A protein surface that combines an open strand edge, nonpolar patches and scattered charges poses a threefold problem: a binder must pair with the backbone, cover the greasy surface and give the charged groups suitable partners. The target here, a DUF2867 domain-containing protein from Pseudomonadota, presented such a site. All structures and binding outcomes below were computed, and none was measured.

Target sequence: MLQRYRDMQGAYADCFAAWVERPVSAAEFIEAFYTTGLFKCERFVLFLIGRGCTDEDARALALGKAEAFAAWTVETRAEDQLLVCDFAKLTRSWLMAVPADGAGTRLYFGSAVVPRAKDRDGNPQPSASFRYLQPVHAFYARALLRAAARKLSRRDPAGG

Starting binder: NPIKVYPVFSGYATPESVKKSKKAKKKGLSNFDAYLFDEDGNEVPYSEEERKEFERGFNYDPNQ

Modelled complex:
């Protein structure tokens, strides 16, 4: 799903991985990712700009019952992965959960930023504001994935 | 134990990286370099099967 943004000249892309010592579906991962305490801080900011959402909205997104969530729309969905796009079509978020060794699950969180500017040679590149803040994005992206993986590592006897 | 987060890749697509990716695809080779080490320098325990599953998902295109 994210490959075309790695093949789009001037686009930024990254991906981070975590591991959880139990089976985790893509739906569980997606719901957990958008319902962590850390992501709820972002949801509060989104609420202030009229893009508020609830845990029920995150569950609907995860279960394939919604094609929009807060400031994002679904670009592509498959059994094991989700690609969402912001309303400005500037950024993408990629979530994938696949089986791993030891009856565990590998969780992937990737991001892409399409070019909106050009360098001195006329080659496409992301805006200066993104290029300046890219290390902050990378830190935040790792923190978001870590929070989701921690949430999923807590066994729920009832929910399995 | 704290949850470890591993970088898989990060960067900008350059004309050279796009050309290299297309050339590798034409030869049936992996067009992708995944990180094998975490940010502390420890080897990430990726099996060949797990790496293939990543590449399948990453390269998935519903329009092909």
């Amino acid at each position: 799903m994210l490959q075309r943004y790695r093949d789009m000249q001037g686009a930024y892309a990254d991906c981070f991985a975590a591991w959880v010592e139990r089976p985790v579906s893509a739906a569980e991962f997606i719901e957990a990712f958008y319902t962590t305490g850390l992501f709820k801080c972002e949801r509060f900011v989104l609420f202030l700009i009229g893009r508020g959402c609830t845990d029920e909205d995150a569950r609907a997104l995860a279960l394939g019952k919604a094609e929009a969530f807060a400031a994002w729309t679904v670009e592509t969905r498959a059994e094991d992965q989700l690609l969402v796009c912001d309303f400005a079509k500037l950024t993408r978020s990629w979530l994938m959960a696949v089986p791993a060794d030891g009856a565990g699950t590998r969780l992937y969180f990737g991001s892409a930023v399409v070019p909106r500017a050009k360098d001195r040679d006329g080659n496409p590149q992301p805006s200066a504001s993104f290029r300046y803040l890219q290390p902050v994005h990378a830190f935040y992206a790792r923190a978001l994935l870590r929070a989701a993986a921690r949430k999923l590592s807590r066994r729920d006897p009832a929910g399995g | 134990n704290p949850i470890k987060v591993y970088p898989v890749f990060s960067g900008y697509a350059t004309p050279e990286s796009v050309k290299k990716s297309k050339k590798a695809k034409k030869k049936g080779l992996s067009n992708f370099d995944a990180y094998l080490f975490d940010e502390d320098g420890n080897e990430v325990p990726y099996s060949e099967e797990e790496r293939k599953e990543f590449e399948r998902g990453f390269n998935y295109d519903p329009n092909q």

The binder's first strand paired with the target's strand edge, its first helix lay beside target Asp7, and its second helix reached toward target Trp94 and the amino terminus. Each variant was built on, and compared with, the best design so far, called the current lead.

For this binder, F9S with Y46E was predicted to hinder binding severely. Serine kept the strand's backbone pairing and hydrogen-bonded to target Arg6, but gave up the ring's packing against that arginine and target Ala13 through Cys15. Loop residue Tyr46 had only grazed the target, so the lost Phe9 ring was the likelier cause.

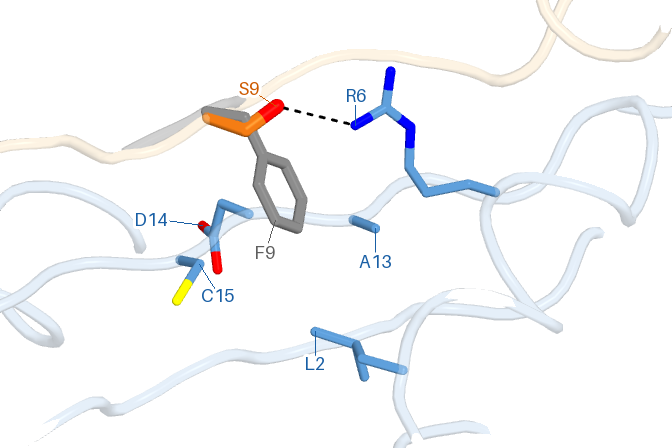
F9S beside target Arg6, Ala13 and Cys15, with the old side chain gray, the new one orange and target residues blue. These views use one predicted model apiece and draw its polar contacts as dashes; the text goes by what most predictions agree on, which may be fewer bonds.

When E53Y, G57L and F58I were applied, contact with the target was expected to weaken sharply. Gly57 and Phe58 in the binder's second helix had hydrogen-bonded to the target's amino-terminal backbone. No reliable pose emerged to show which replacement mattered.

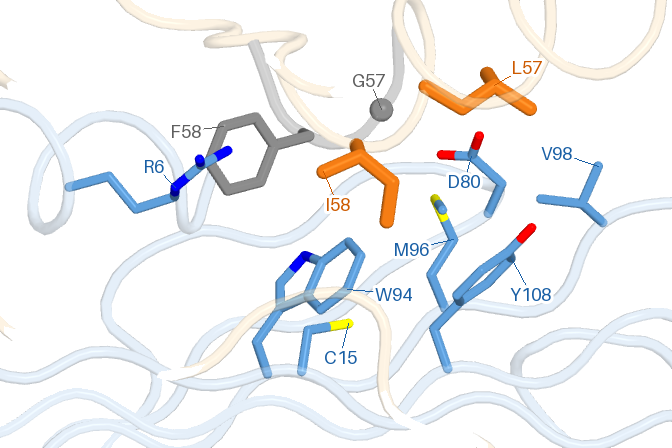
F58I and G57L near target Arg6, Trp94 and Met96.

A13Y with F58Q greatly impaired predicted binding. Binder Ala13 had paired with target Gly10 and Ala11, where tyrosine may have been too bulky, but the complex was too uncertain to confirm this.

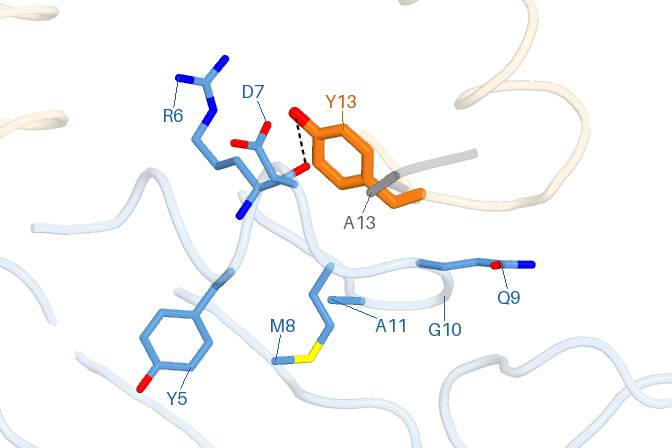
A13Y beside target Gln9, Gly10 and Ala11.

Y12A with F54L was predicted to hinder binding. The binder's strand tyrosine had nestled against target Tyr12, Pro126, Phe130 and Arg131, a patch alanine scarcely reached. In the second helix, leucine retained target Trp94 and Tyr108 but lost Cys15. Either loss of buried surface could have contributed.

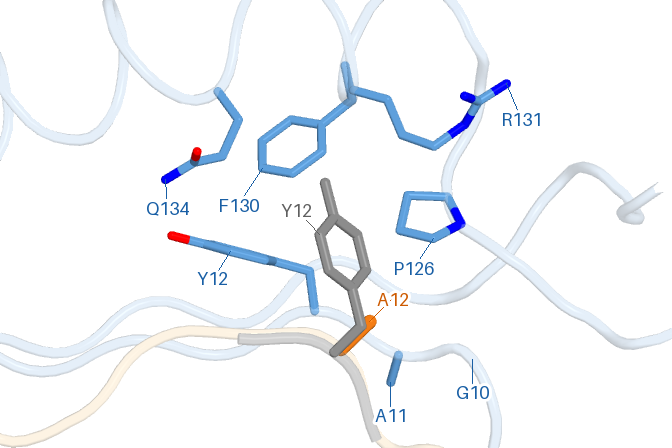
Y12A facing target Tyr12, Pro126, Phe130 and Arg131.

With V5I and V18H applied, contact was expected to weaken. Isoleucine met the same target residues as the loop valine, whereas histidine in the first helix lost valine's contact with target Asp7, which cast more suspicion on V18H.

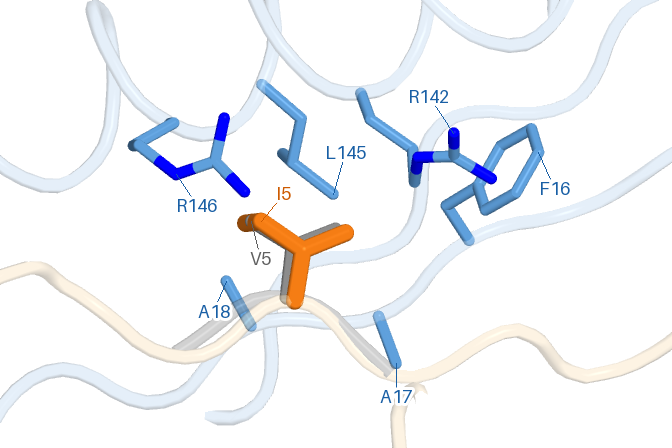
V5I among target Phe16, Arg142, Leu145 and Arg146.

S21K with K25R improved predicted binding, and this variant became the current lead. In the first helix, Arg25 kept the salt bridge to target Asp7 and added packing against target Gln3. Binder Lys21 exchanged a hydrogen bond for contact with target Arg6, despite their like charges. The added packing may have outweighed that repulsion.

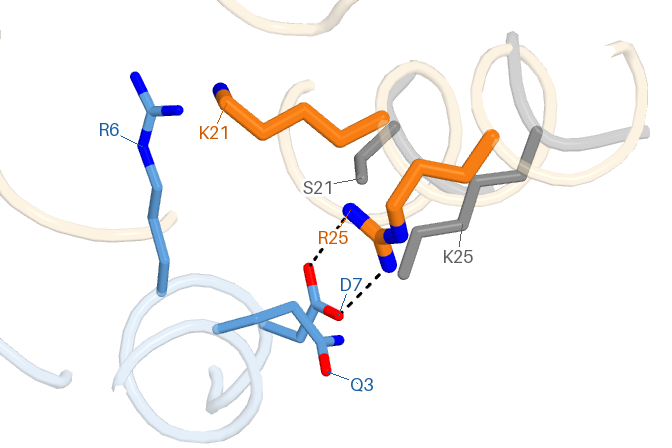
S21K and K25R beside target Gln3, Arg6 and Asp7.

For the new lead, G11Q with R25K was predicted to hinder binding severely. Glutamine preserved the strand pairing and leaned on target Arg6, but binder Lys25 made no salt bridge to target Asp7. Packing also loosened along the strand, and both losses may have mattered.

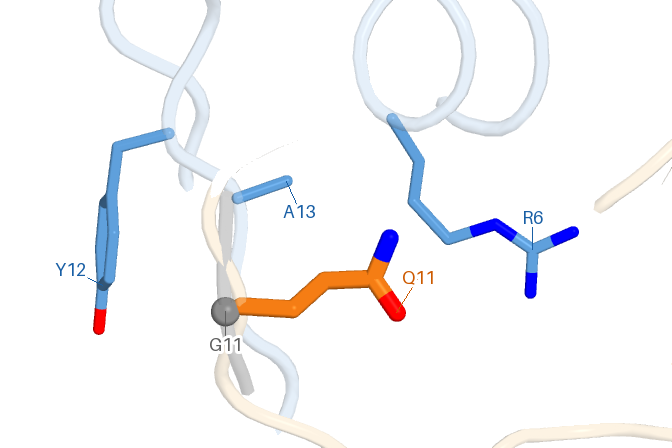
G11Q near target Arg6, Tyr12 and Ala13.

When P7K, K21S and N63S were applied, contact was expected to strengthen, and all three were carried forward. The restored binder Ser21 hydrogen-bonded to target Gln3 and Asp7 and removed a positive charge from beside target Arg6, a plausible source of the gain. Binder Lys7 rested on target Phe16 as proline had, while position 63 stayed out of steady contact.

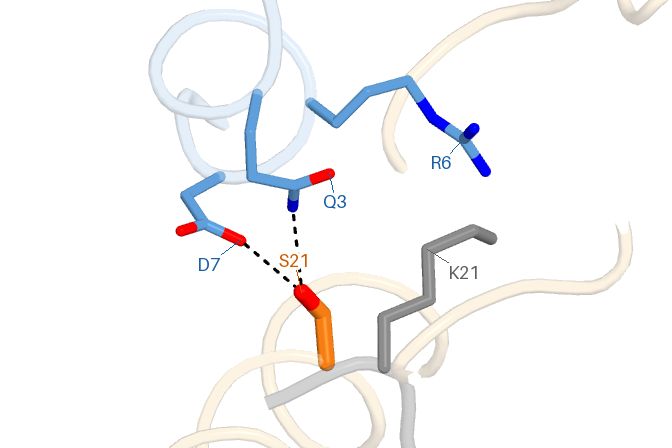
K21S beside target Gln3, Arg6 and Asp7.

V18Q with E53T impaired modelled binding. Glutamine added a hydrogen bond to the backbone of target Asp7, and threonine traded repulsion from target Asp80 for packing against target Val98. Although binder Ser21 lost its bond to target Gln3, these mostly favorable contacts did not explain the decline.

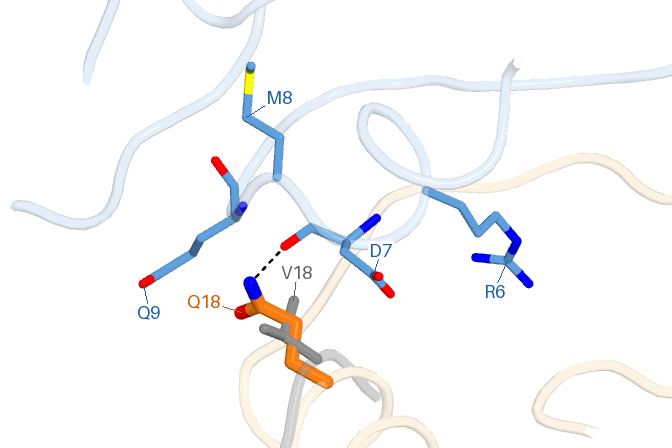
V18Q near target Asp7 and Gln9.

Together, V5A, E50L and F54D were predicted to hinder binding severely. The binder could not be placed with confidence. The replacements shortened a loop side chain, removed the salt-bridge partner of target Arg106 and put a carboxylate where a ring had met target Trp94 and Tyr108, all plausibly costly.

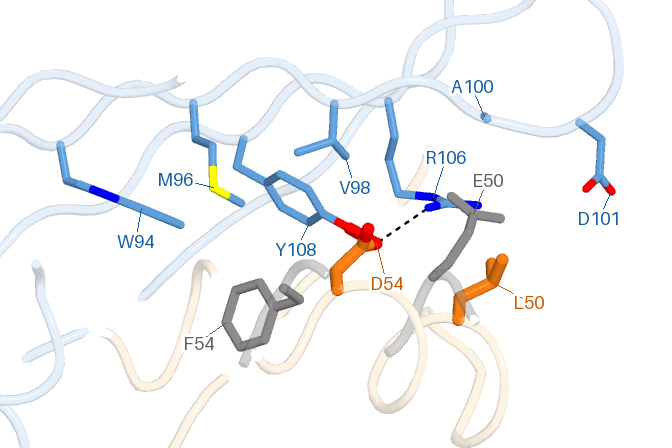
F54D and E50L near target Trp94, Arg106 and Tyr108.

With V8I and S21A applied, binding was expected to persist essentially unchanged, so the current lead stood. Isoleucine kept the strand's contacts with target Cys15 and Tyr108. Alanine gave up serine's hydrogen bonds, suggesting that they were dispensable or offset by new packing elsewhere.

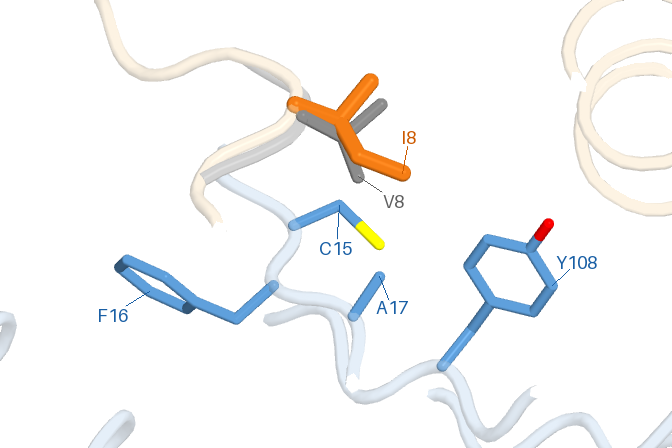
V8I among target Cys15, Phe16, Ala17 and Tyr108.

Y6D with V18K impaired predicted binding. Aspartate preserved the strand's backbone bond to target Ala17, but lysine only brushed target Asp7, where valine had fitted against both Asp7 and Gln9. A compact side chain may have suited position 18, although it was never changed alone.

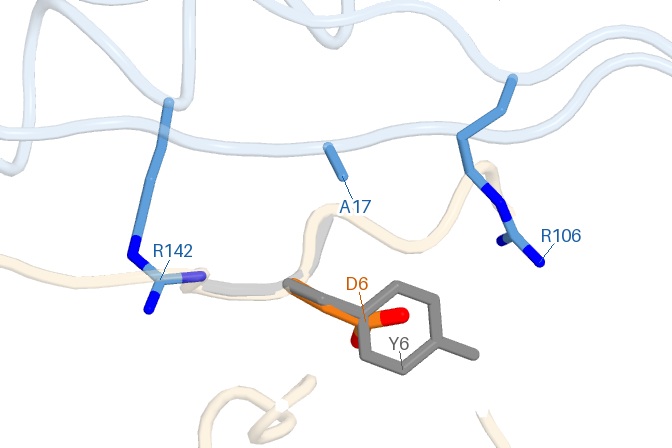
Y6D near target Ala17, Arg106 and Arg142.

For this binder, R25K with R56K was computed to be roughly neutral and was not retained. Binder Lys25 held the salt bridge to target Asp7 this time. Binder Lys56 lost the bridge to target Asp80, which therefore seemed to contribute little.

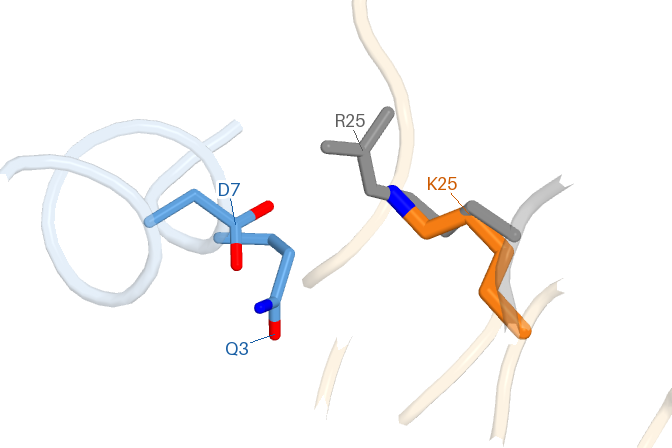
R25K beside target Gln3 and Asp7.

When G11Q and P15K were applied, contact was expected to strengthen, and the variant became the current lead. Binder Gln11 lay against target Arg6 and hydrogen-bonded to it, which glycine had no side chain to do, while Lys15 in the first helix kept proline's contact with target Gln9. G11Q had earlier fared badly alongside binder Pro15, Lys21 and Lys25, so its value may have depended on those neighbors.

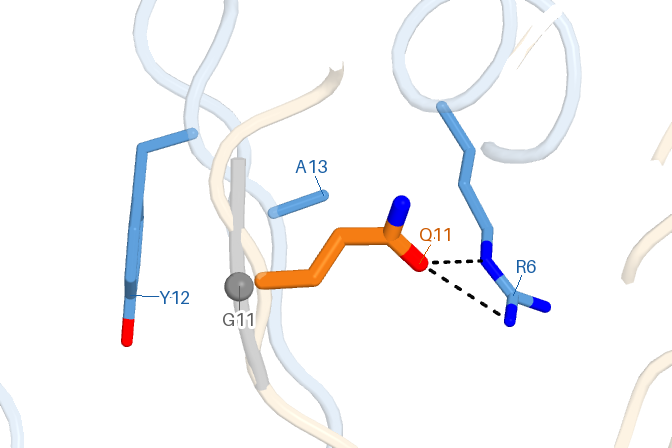
G11Q with target Arg6, Tyr12 and Ala13.

E50D, G57Q and F58Q greatly impaired predicted binding. Aspartate kept the salt bridge to target Arg106, and binder Gln57 added contacts with target Gln81 and Met96. Binder Gln58 lost the ring's packing against target Gln3, Arg6 and Trp94, though its effect could not be separated from that of replacing glycine.

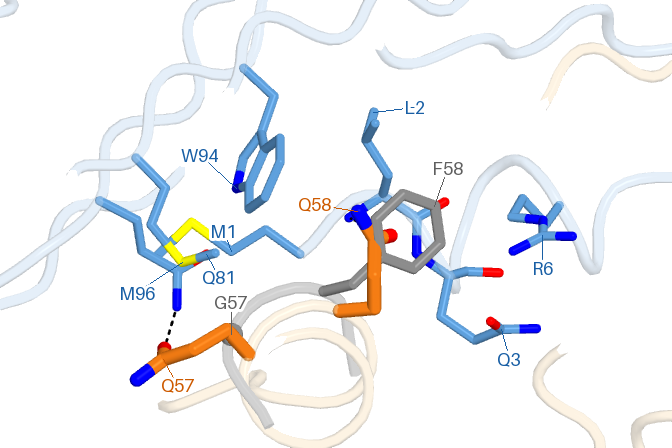
F58Q and G57Q near target Leu2, Gln81, Trp94 and Met96.

E50D with F58N was predicted to be about neutral, leaving the current lead in place. Asparagine kept the backbone bonds to target Met1, Leu2 and Gln3 and added a side-chain bond to Gln3. The ring was thus apparently replaceable, which pointed to G57Q, or a poorer fit of glutamine at 58, in the previous variant.

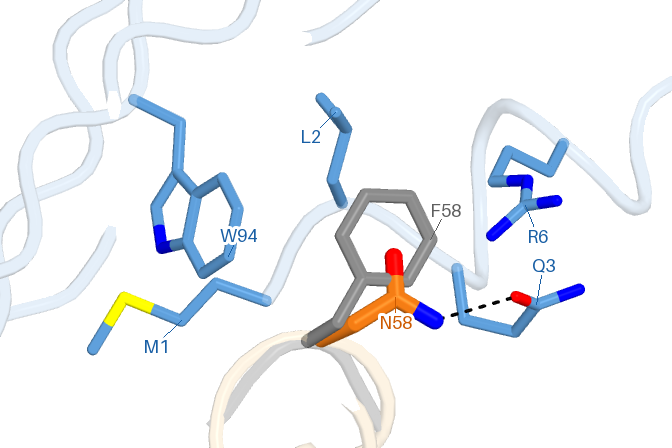
F58N beside target Met1, Leu2, Gln3 and Trp94.

With R25Y and F58W applied, contact was expected to weaken. Tyrosine lost arginine's hold on target Gln3 and Asp7. Tryptophan kept phenylalanine's contacts and added others, but neighboring binder Gly57 lost its bond to target Gln81. Either the missing salt bridge or the larger ring could have been responsible.

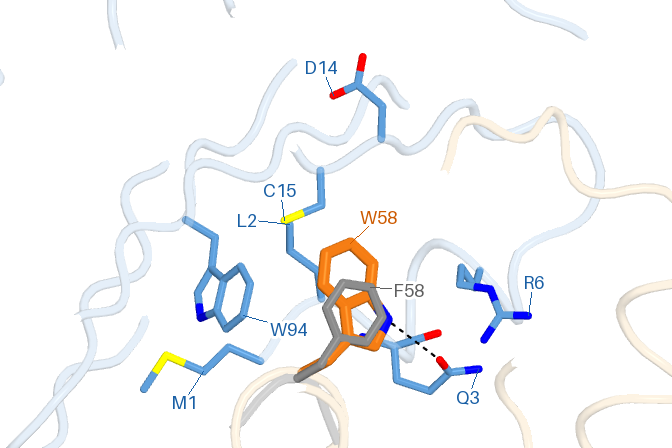
F58W near target Gln3, Arg6 and Trp94.

The best design overall carried P7K, G11Q, P15K, K25R and N63S. Its predicted binding was far better than that of the starting design, and its interface was modelled with confidence.

Final binder: NPIKVYKVFSQYATKESVKKSKKARKKGLSNFDAYLFDEDGNEVPYSEEERKEFERGFNYDPSQ

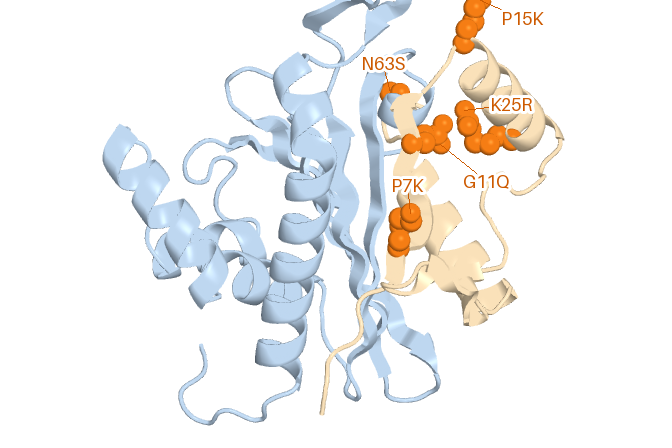
The final complex, with the target pale blue, the binder pale orange and side chains that differ from the start as orange spheres.

The predictions favored a binder strand paired with target Gly10 through Ala17, with aromatic side chains at binder positions 9 and 12 and a branched nonpolar one at 8. Around target Arg6 and Asp7, they favored binder Gln11, a compact Val18, a small uncharged residue at 21 and a positive one at 25 that held its salt bridge. In the second helix, they favored keeping an acid at 50, Phe54 against target Trp94 and Tyr108, and Gly57 followed by phenylalanine or asparagine at the target's amino terminus. Since replacements always came in groups, these preferences remained inferences. The changes to avoid appeared to be stripping the rings at 9 and 12, enlarging positions 18 or 57, placing a charge at 54 and leaving target Asp7 without a positive partner.